One lysine stands out on the face of this target where the binder sits. It is the only basic residue there, set among greasy side chains and a few acids. The target is a ketosteroid isomerase-like protein from Paraliobacillus, possibly one domain of it, and the binder is a nanobody.

Target sequence: MDKHIFFQQFNEALMKGDLSFILASVTDDVSWTMIGNDVIEGKDKLANVLGSMDHTMEYNVKLDHIIIQDLEAAVNGTIEVTTSLNELKTYGFCDIYLLNNKVDGKIKEIKSYVIQQ

Starting nanobody: QVQLVESGGGLVQAGDSLRVSCAGSGFSLSYFALGWFRQAPGKEREFVASITRRGSTYYADSVRGRFTISRDNAESMMYLQMNSLKPEDTAVYYCAAQDFDFFFQSGDKFYDYWGQGTQVTVSS

This is the structural model for those sequences.
Amino acid sequence: MDKHIFFQQFNEALMKGDLSFILASVTDDVSWTMIGNDVIEGKDKLANVLGSMDHTMEYNVKLDHIIIQDLEAAVNGTIEVTTSLNELKTYGFCDIYLLNNKVDGKIKEIKSYVIQQ
Amino acid sequence: QVQLVESGGGLVQAGDSLRVSCAGSGFSLSYFALGWFRQAPGKEREFVASITRRGSTYYADSVRGRFTISRDNAESMMYLQMNSLKPEDTAVYYCAAQDFDFFFQSGDKFYDYWGQGTQVTVSS
């Protein structure tokens, strides 16, 4: 799969809560760091966290840039969330990805920088 | 205006149990994902436990197996049952609420509403 299309699909899967695609896209030892917060280590913990999220809310993700070099990628954009109180919250983000392989590689590492606007 | 008020803190001995509570007003707590955080003197605030709107729970490793978070949406309450308390559990305990998104349970910057805290002191 083209890496640019892969990152578009991965971010769509996050927005829709498509666990099957997300979990198929990461390594068993995946690490996801929310900078300034917590680290999710391993596919089993990631599945537990993502599986317990409330998918009844809609996220609207707009991707601005997808920058790919070898095994690394940077994806930035905006997340809009309509909360349970019908308030709109907007976040700017930049996610840094590391793949384990150049061809059909899986995500080994994600570092997310998220700031509420 | 959402308000959160903690209660039930106190002085206990190591090995004891204690239950702290969080009462919500302004809106039913059913609108929120909820969490407990704690802060010991001279340390940064740290995540303790969270519970989603659907009732899924998460715990910091340091409390897993000893602490239980629960919620009662009908009474607009959240609870933290703390068993087998240790001196290192001594802290001000804060309840917190977010009006919900998919973000991770331990991120205190994603909680919009905070209580004033209740002191828990565990003597050896």
């Amino acid at each position: 799969m083209d890496k640019h299309i892969f990152f578009q699909q991965f971010n769509e899967a996050l927005m829709k809560g498509d666990l099957s695609f997300i979990l198929a896209s990461v390594t068993d030892d995946v690490s996801w760091t929310m900078i300034g917060n917590d680290v999710i280590e391993g596919k089993d913990k990631l599945a537990n966290v993502l599986g317990s999220m409330d998918h009844t809310m809609e996220y609207n993700v707009k991707l601005d840039h997808i920058i790919i070099q070898d095994l690394e990628a940077a994806v930035n954009g905006t997340i809009e969330v309509t909360t349970s109180l019908n308030e709109l919250k907007t976040y700017g983000f930049c996610d840094i990805y590391l793949l384990n392989n150049k061809v059909d590689g899986k995500i080994k590492e994600i570092k997310s920088y998220v700031i509420q606007q | 205006q959402v308000q959160l008020v903690e209660s039930g803190g106190g002085l206990v001995q190591a090995g004891d149990s204690l239950r702290v509570s969080c009462a919500g007003s302004g809106f039913s707590l059913s609108y929120f994902a909820l969490g407990w955080f704690r802060q010991a003197p001279g340390k940064e605030r740290e995540f303790v436990a969270s519970i989603t709107r659907r009732g899924s729970t998460y715990y910091a490793d340091s409390v897993r197996g000893r602490f239980t978070i629960s919620r009662d949406n009908a009474e607009s309450m959240m609870y933290l049952q703390m068993n087998s308390l240790k001196p290192e559990d001594t802290a001000v305990y804060y309840c917190a609420a977010q009006d919900f998104d998919f973000f991770f349970q331990s991120g205190d910057k994603f909680y919009d509403y905070w209580g004033q805290g209740t002191q828990v002191t565990v003597s050896s």

Numbering runs sequentially along each chain. The lysine is target K89, and two acids in the nanobody's CDR3, D99 and D112, form salt bridges with it. Elsewhere in CDR3, F104 and F110 cover greasy target strand residues such as M34. In CDR2, R53 and R54 pair with target D54, while F27 and F32 in CDR1 rest on target L85.

Structures and outcomes alike are computed, and no experiment has confirmed them. Each candidate is compared with the parent, the best design so far, and replaces it only if predicted to be better.

## Y31T, D99H, F100H, D101Y

Say whether Y31T, D99H, F100H and D101Y together raise predicted binding.

They don't; they lower it, and the starting design stays the parent. Binder D99 bonds to target T83 and S84 and pairs with K89. H99 keeps only packing, on M57, T83 and L85. T31 loses most of Y31's contact with S84 and L85, and H100 has only a faint hold on M57. Y101 does gain a backbone hydrogen bond to Y59. Losing the acid that faces K89 probably hurts, but the four substitutions can't be separated.

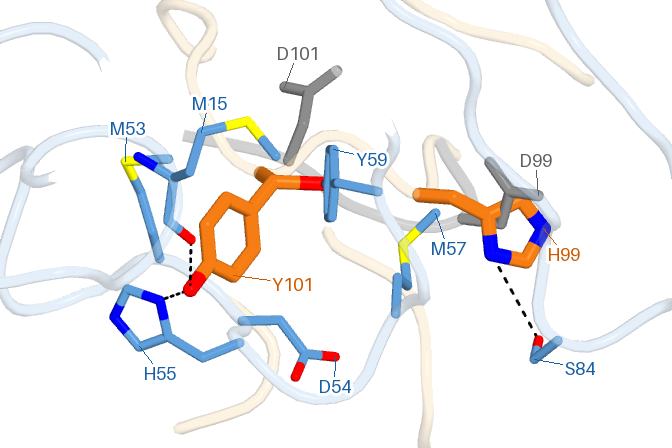
D99H and D101Y, with the old binder laid onto the new pose near target residues D54, M57, Y59 and S84; old side chains are gray, new ones orange and the target's blue. Dashes in these pictures mark polar contacts in a single prediction; the description keeps to bonds found in a majority of the models.

## D101G, F102L

Should the CDR3 pair D101G and F102L be avoided?

Yes, predicted binding drops by a large margin, and the parent stands. In the parent, binder D101 only brushes target M57 and Y59, while F102 packs on Y59. The candidate has no dependable predicted pose, so its new contacts can't be read. Glycine may leave the loop too flexible, but nothing here separates its effect from that of the leucine.

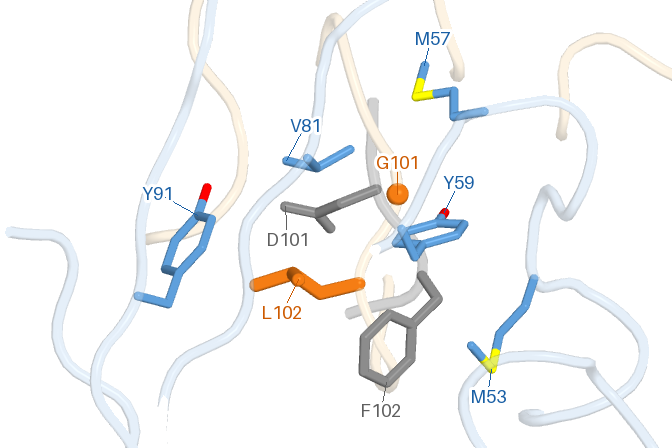
D101G and F102L beside target residues M53, M57, Y59, V81 and Y91.

## T52N

Does the T52N variant lose affinity for the target?

No, predicted affinity is preserved, and the parent is kept. Binder T52, in CDR2, lightly touches target S52. N52 reaches the same residue with a hydrogen bond to its backbone. Nearby, binder D101 moves onto target D54, where two negative charges now sit close together. That repulsion may offset the new bond.

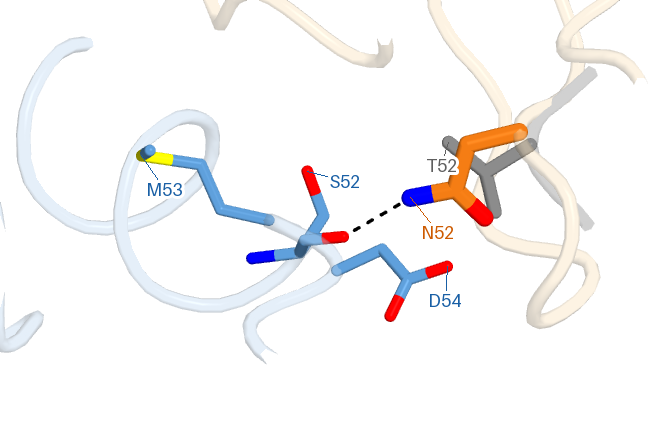
T52N beside target residues S52, M53 and D54.

## Y58N, D101G, F102I, S106G

Any predicted benefit from combining Y58N, D101G, F102I and S106G?

None. It's a large liability, and the parent is unchanged. In the parent, Y58 of CDR2 packs on target V49 and S52 and hydrogen-bonds to the backbone of N48. In CDR3, F102 packs on Y59, and S106 hydrogen-bonds to D38. The candidate's pose is too uncertain to show what replaces these contacts. Trading two aromatic rings for smaller side chains plausibly costs greasy contact, though no single substitution can be blamed.

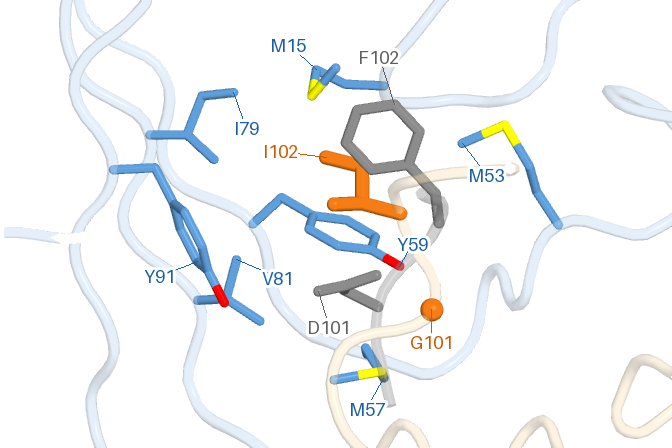
F102I and D101G beside target residues including M53, M57, Y59, V81 and Y91.

## Y113V

Relative to the parent, would Y113V be expected to raise or lower binding to the target?

Neither; it would likely leave binding unchanged, so the parent remains. Y113 lies at the end of CDR3 and only grazes target L85. V113 has no lasting contact with the target at all. So little was at stake here that the flat result is unsurprising. Elsewhere, binder D108 loses its backbone hydrogen bond to N37, while F100 gains packing on K89.

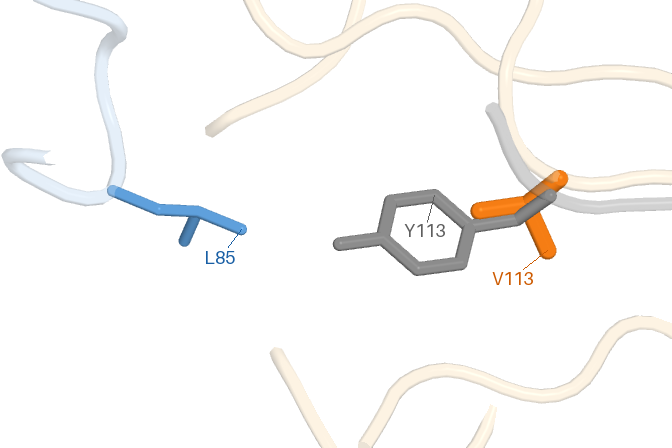
Y113V beside target residue L85.

## Y58L, Q105P

Quick question: do Y58L and Q105P make the binder bind the target better?

Yes, predicted binding goes up by a large margin, and this candidate becomes the parent. L58 gives up Y58's hydrogen bond to the N48 backbone but packs on N48, V49 and S52. P105, in CDR3, packs on target M53, where Q105 had only a light touch on V49. Binder T52 and R54 also pick up hydrogen bonds to D54. Two greasy side chains probably suit this patch better than the polar groups they replace, but the gain belongs to the pair.

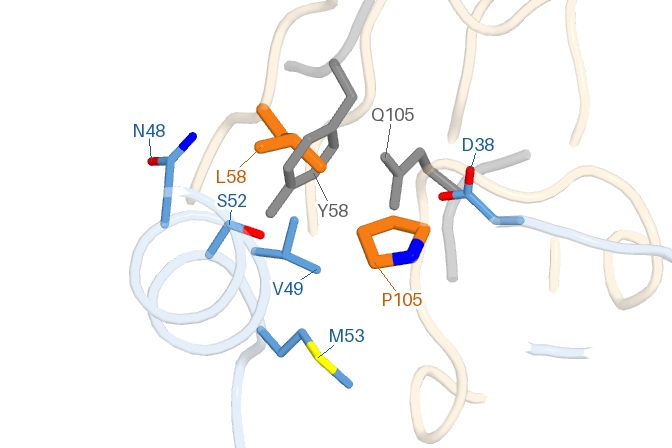
Y58L and Q105P beside target residues D38, N48, V49, S52 and M53.

## F27Y, F100Y, D101N, K109T

Say whether F27Y, F100Y, D101N and K109T raise predicted binding.

They don't; they lower it, and the parent with L58 and P105 stays. Y27 still packs on target L85. Y100 hydrogen-bonds to Y91 but no longer packs on M57 or T83. N101 barely meets M53 and D54, losing D101's packing on M57. T109 keeps a hydrogen bond to N37 but not K109's bond to the V114 backbone. The shorter side chain at 109 may contribute, though the four effects are mixed.

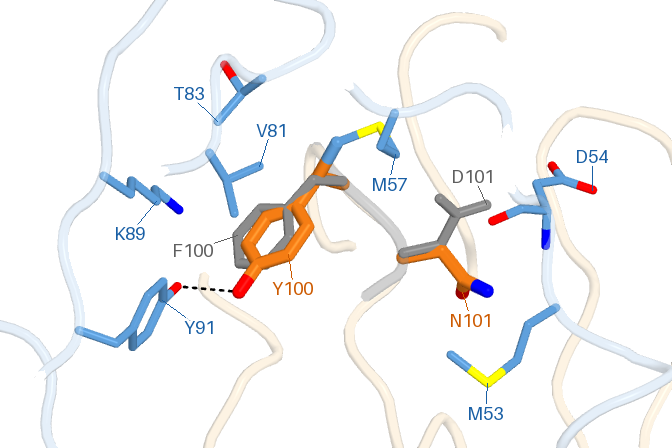
F100Y and D101N beside target residues including D54, M57, V81, T83 and Y91.

## K109R

Should K109R be avoided?

Not necessarily; it's predicted to be neutral, and the parent is retained. Binder K109, in CDR3, packs on target N37 and hydrogen-bonds to the backbone of V114. R109 keeps both contacts and adds a bond to the backbone of I35. Both side chains are long and positively charged, which may be why one replaces the other so easily.

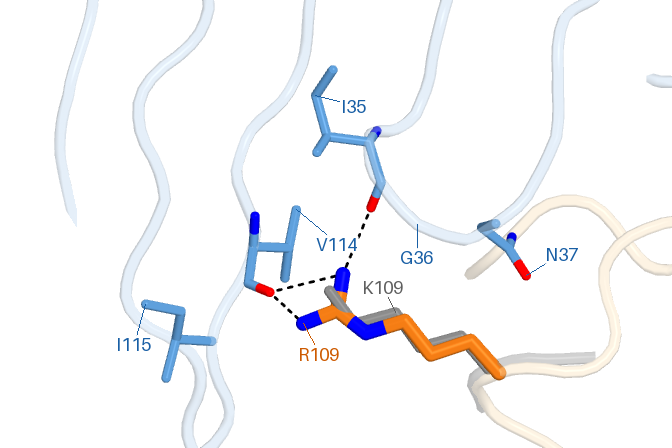
K109R beside target residues I35, G36, N37, V114 and I115.

## F32Y, R53S, F104Y, K109N

Does the variant with F32Y, R53S, F104Y and K109N lose affinity for the target?

Yes, much of the predicted affinity is lost, and the parent stays. There, F32 of CDR1 packs on target L85, the backbone of R53 bonds to D54, F104 packs on W32, I40 and V49, and K109 holds N37 and V114. The candidate's predicted placement is unreliable, so the fate of these contacts is unknown. Adding a polar hydroxyl at 104, among greasy target residues, could be costly, but the blame can't be assigned.

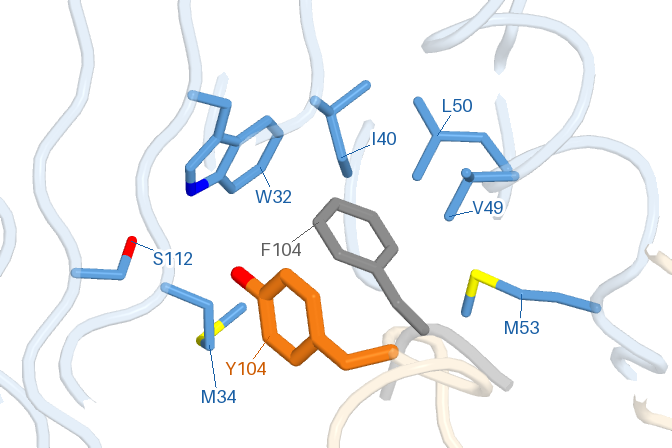
F104Y beside target residues including W32, M34, I40, V49 and M53.

## F102E, F104L

Any predicted benefit from F102E with F104L?

None. It's a liability, and the parent is unchanged. Binder F102 packs on target Y59 and I79, whereas E102 only skims M53. L104 packs on M34 and I40 but gives up F104's contact with W32 and V49. A charged side chain is a poor match for the greasy surface under position 102, which may explain part of the drop. The leucine's share isn't isolated.

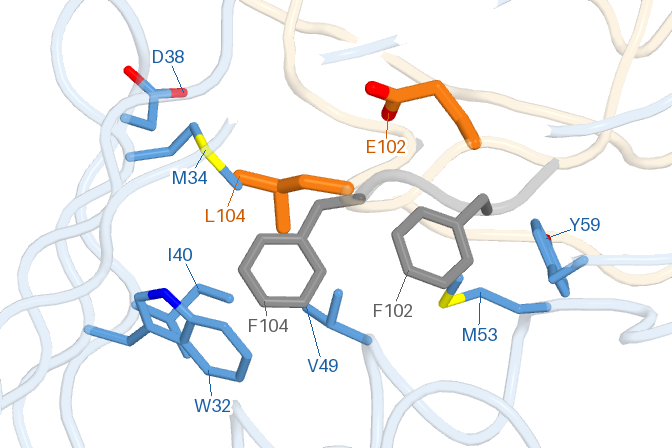
F104L and F102E beside target residues including W32, M34, I40, V49 and Y59.

## F104I

Relative to the parent, would F104I alone be expected to raise or lower binding?

Lower it, most likely, so the parent holds. I104 still packs on target I40 and V49 and adds M34, but it loses W32. Nearby, binder K109 exchanges its bonds to N37 and V114 for one to the backbone of I35. Isoleucine is greasy but not aromatic, so the likely cost is the ring that met W32's ring.

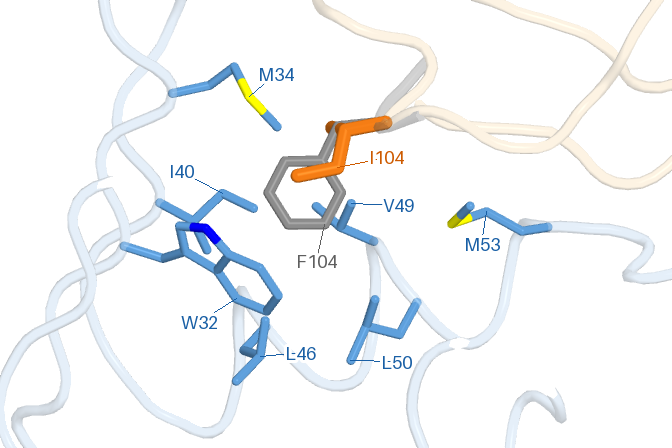
F104I beside target residues including W32, M34, I40, V49 and M53.

## T52N, R54K, F102L, K109R

Quick question: does combining T52N, R54K, F102L and K109R make the binder bind the target better?

Yes, predicted binding goes up, and this candidate becomes the parent. N52 hydrogen-bonds to the target's S52 backbone, K54 forms a salt bridge with D54 and a hydrogen bond to T56, L102 keeps the packing on Y59 and I79, and R109 bonds to the backbones of I35 and V114. T52N and K109R were each neutral alone in earlier parents. The gain may therefore come from R54K, F102L or the combination; the contacts don't settle which.

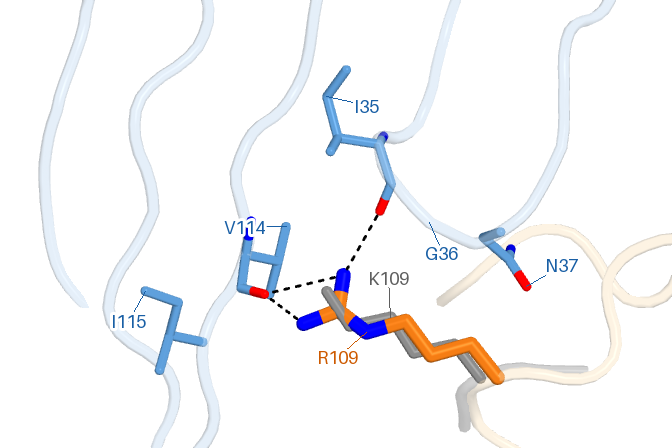
K109R beside target residues I35, G36, N37, V114 and I115.

## S106I

Say whether S106I raises predicted binding.

It doesn't; binding is flat, and the parent stays. Binder S106, in CDR3, hydrogen-bonds to target D38. I106 gives up that bond and packs on D38 and I40 instead. The greasy contact probably about repays the lost polar one.

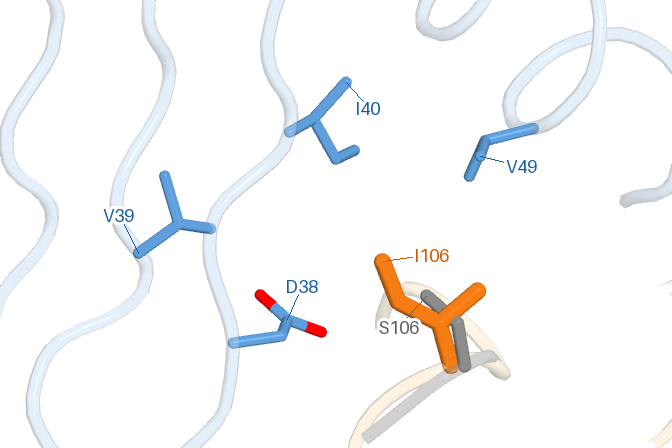
S106I beside target residues D38, V39, I40 and V49.

## L58N

Should L58N be avoided?

Yes, predicted binding drops by a large margin, and the parent is kept. Binder L58 packs on target N48 and V49; N58 barely reaches V49. The disturbance spreads: K54 loses its salt bridge with D54 and its bond to T56, and P105 loses M53. A polar amide is probably a weak substitute for leucine's greasy contact here.

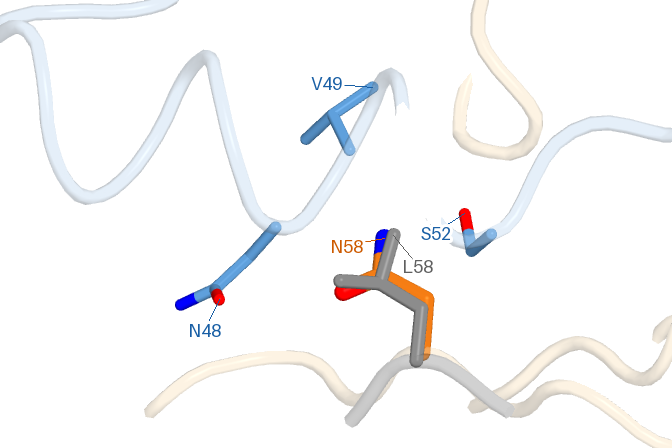
L58N beside target residues N48, V49 and S52.

## F100V

Does the F100V variant lose affinity for the target?

No, it gains predicted affinity and becomes the parent. Binder F100, in CDR3, packs on target V81, T83, K89 and Y91. V100 keeps only V81 and T83, while its neighbor L102 gains packing on V81. D99 loses its hydrogen bond to T83. The gain comes despite fewer partners at position 100, so the contacts don't fully explain it; a compact greasy side chain may simply fit better.

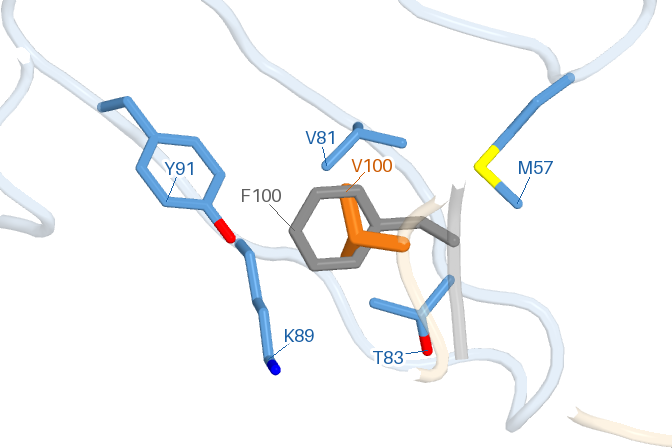
F100V beside target residues M57, V81, T83, K89 and Y91.

## G107V

Any predicted benefit from G107V?

None. It's a liability, and the parent remains. Binder G107 barely touches target N37 and D38, while V107 packs on M34 and N37. Even so, F104 loses its backbone hydrogen bond to N37, F103 leaves M34 and D101 leaves M53. The added bulk may push neighboring CDR3 residues out of place.

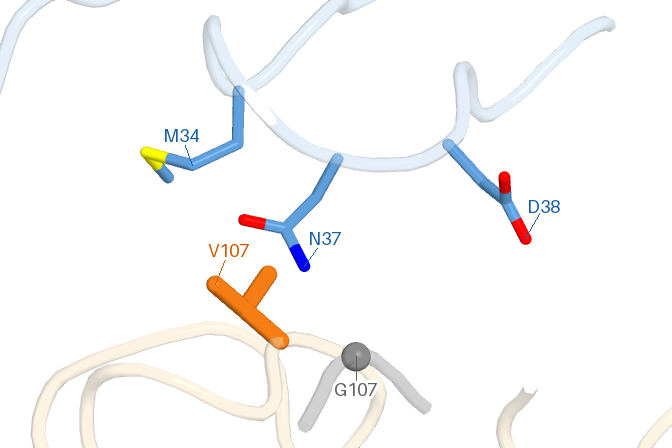
G107V beside target residues M34, N37 and D38.

## S56N

Relative to the parent, would S56N be expected to raise or lower binding to the target?

Neither; it would likely leave binding unchanged, and the parent stays. Binder S56, in CDR2, packs on target S52, and N56 does the same. Both side chains are small to medium and polar, which fits the lack of change.

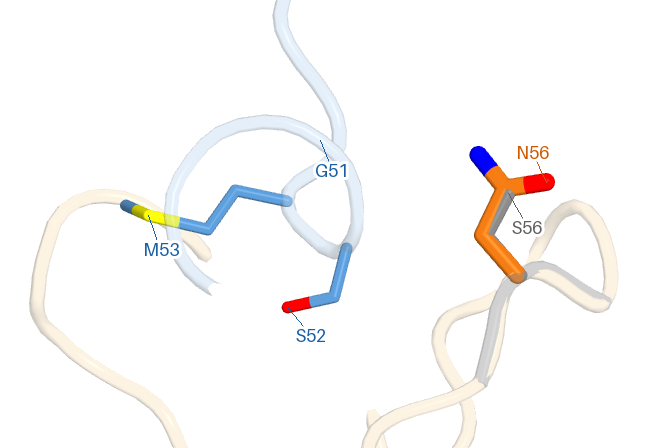
S56N beside target residues G51, S52 and M53.

## V100A, L102G, F110R, D112E

Quick question: do V100A, L102G, F110R and D112E make the binder bind the target better?

No, it's predicted to bind far worse, and the parent stands. A100 leaves target V81 and T83 for M57. G102 retains only faint contacts, and R110 loses F110's packing on M34, N37 and V114. E112 still forms the salt bridge with K89. The shared loss of greasy surface probably matters, though no one substitution is isolated.

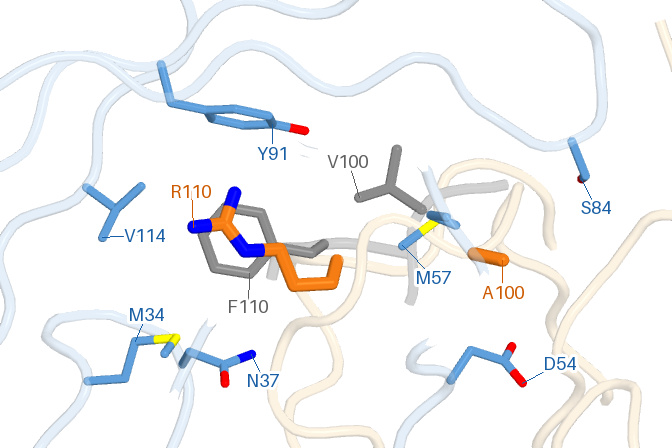
V100A and F110R beside target residues including M34, N37, M57, Y91 and V114.

## The design that remains

The best design is the parent set by F100V. It also carries T52N, R54K, Y58L, F102L, Q105P and K109R, and is predicted to bind far better than the start.

Final nanobody: QVQLVESGGGLVQAGDSLRVSCAGSGFSLSYFALGWFRQAPGKEREFVASINRKGSTLYADSVRGRFTISRDNAESMMYLQMNSLKPEDTAVYYCAAQDVDLFFPSGDRFYDYWGQGTQVTVSS

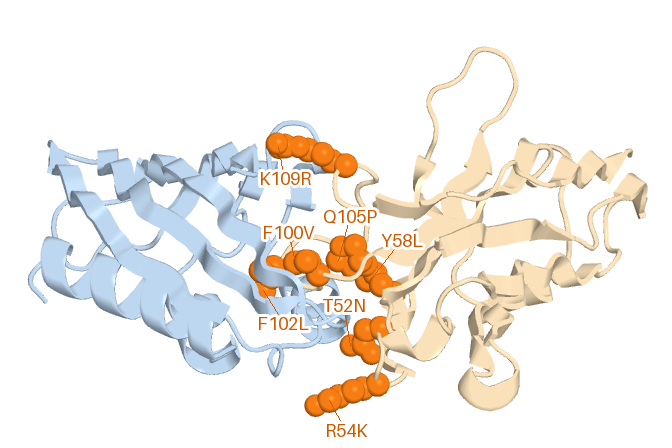
The whole final complex, with the target pale blue, the binder pale orange and the side chains that differ from the start shown as orange spheres.

## What this target wants from a binder

The predictions favor greasy side chains in the middle of the interface. The clearest case is position 104: phenylalanine reaches target W32, and isoleucine alone is worse. Position 58 favors leucine against N48 and V49, and asparagine alone is far worse. At 100, valine beats phenylalanine. Histidine, tyrosine and alanine appeared there only in losing groups, so their own effects remain uncertain.

Leucine at 102 works in the final design, although it also appeared in a failed pair with D101G. Glutamate and glycine there came only in losing combinations. Proline at 105 arrived with L58, so its share is unknown. F110 seems worth keeping against M34 and V114, though its replacement by arginine was never tested alone.

Around this core, charge should be matched. Acids at 99 and 112 face K89, and basic residues at 53 and 54 face D54. A long basic side chain at 109 suits the N37 and V114 edge; lysine and arginine are interchangeable when swapped alone, while threonine and asparagine appeared only in losing groups.

Some positions are tolerant: 52, 56, 106 and 113 each accepted a single substitution with little predicted change. The predictions advise against bulk at G107, polar side chains at 58 and, more tentatively, glycine at 101 or 102.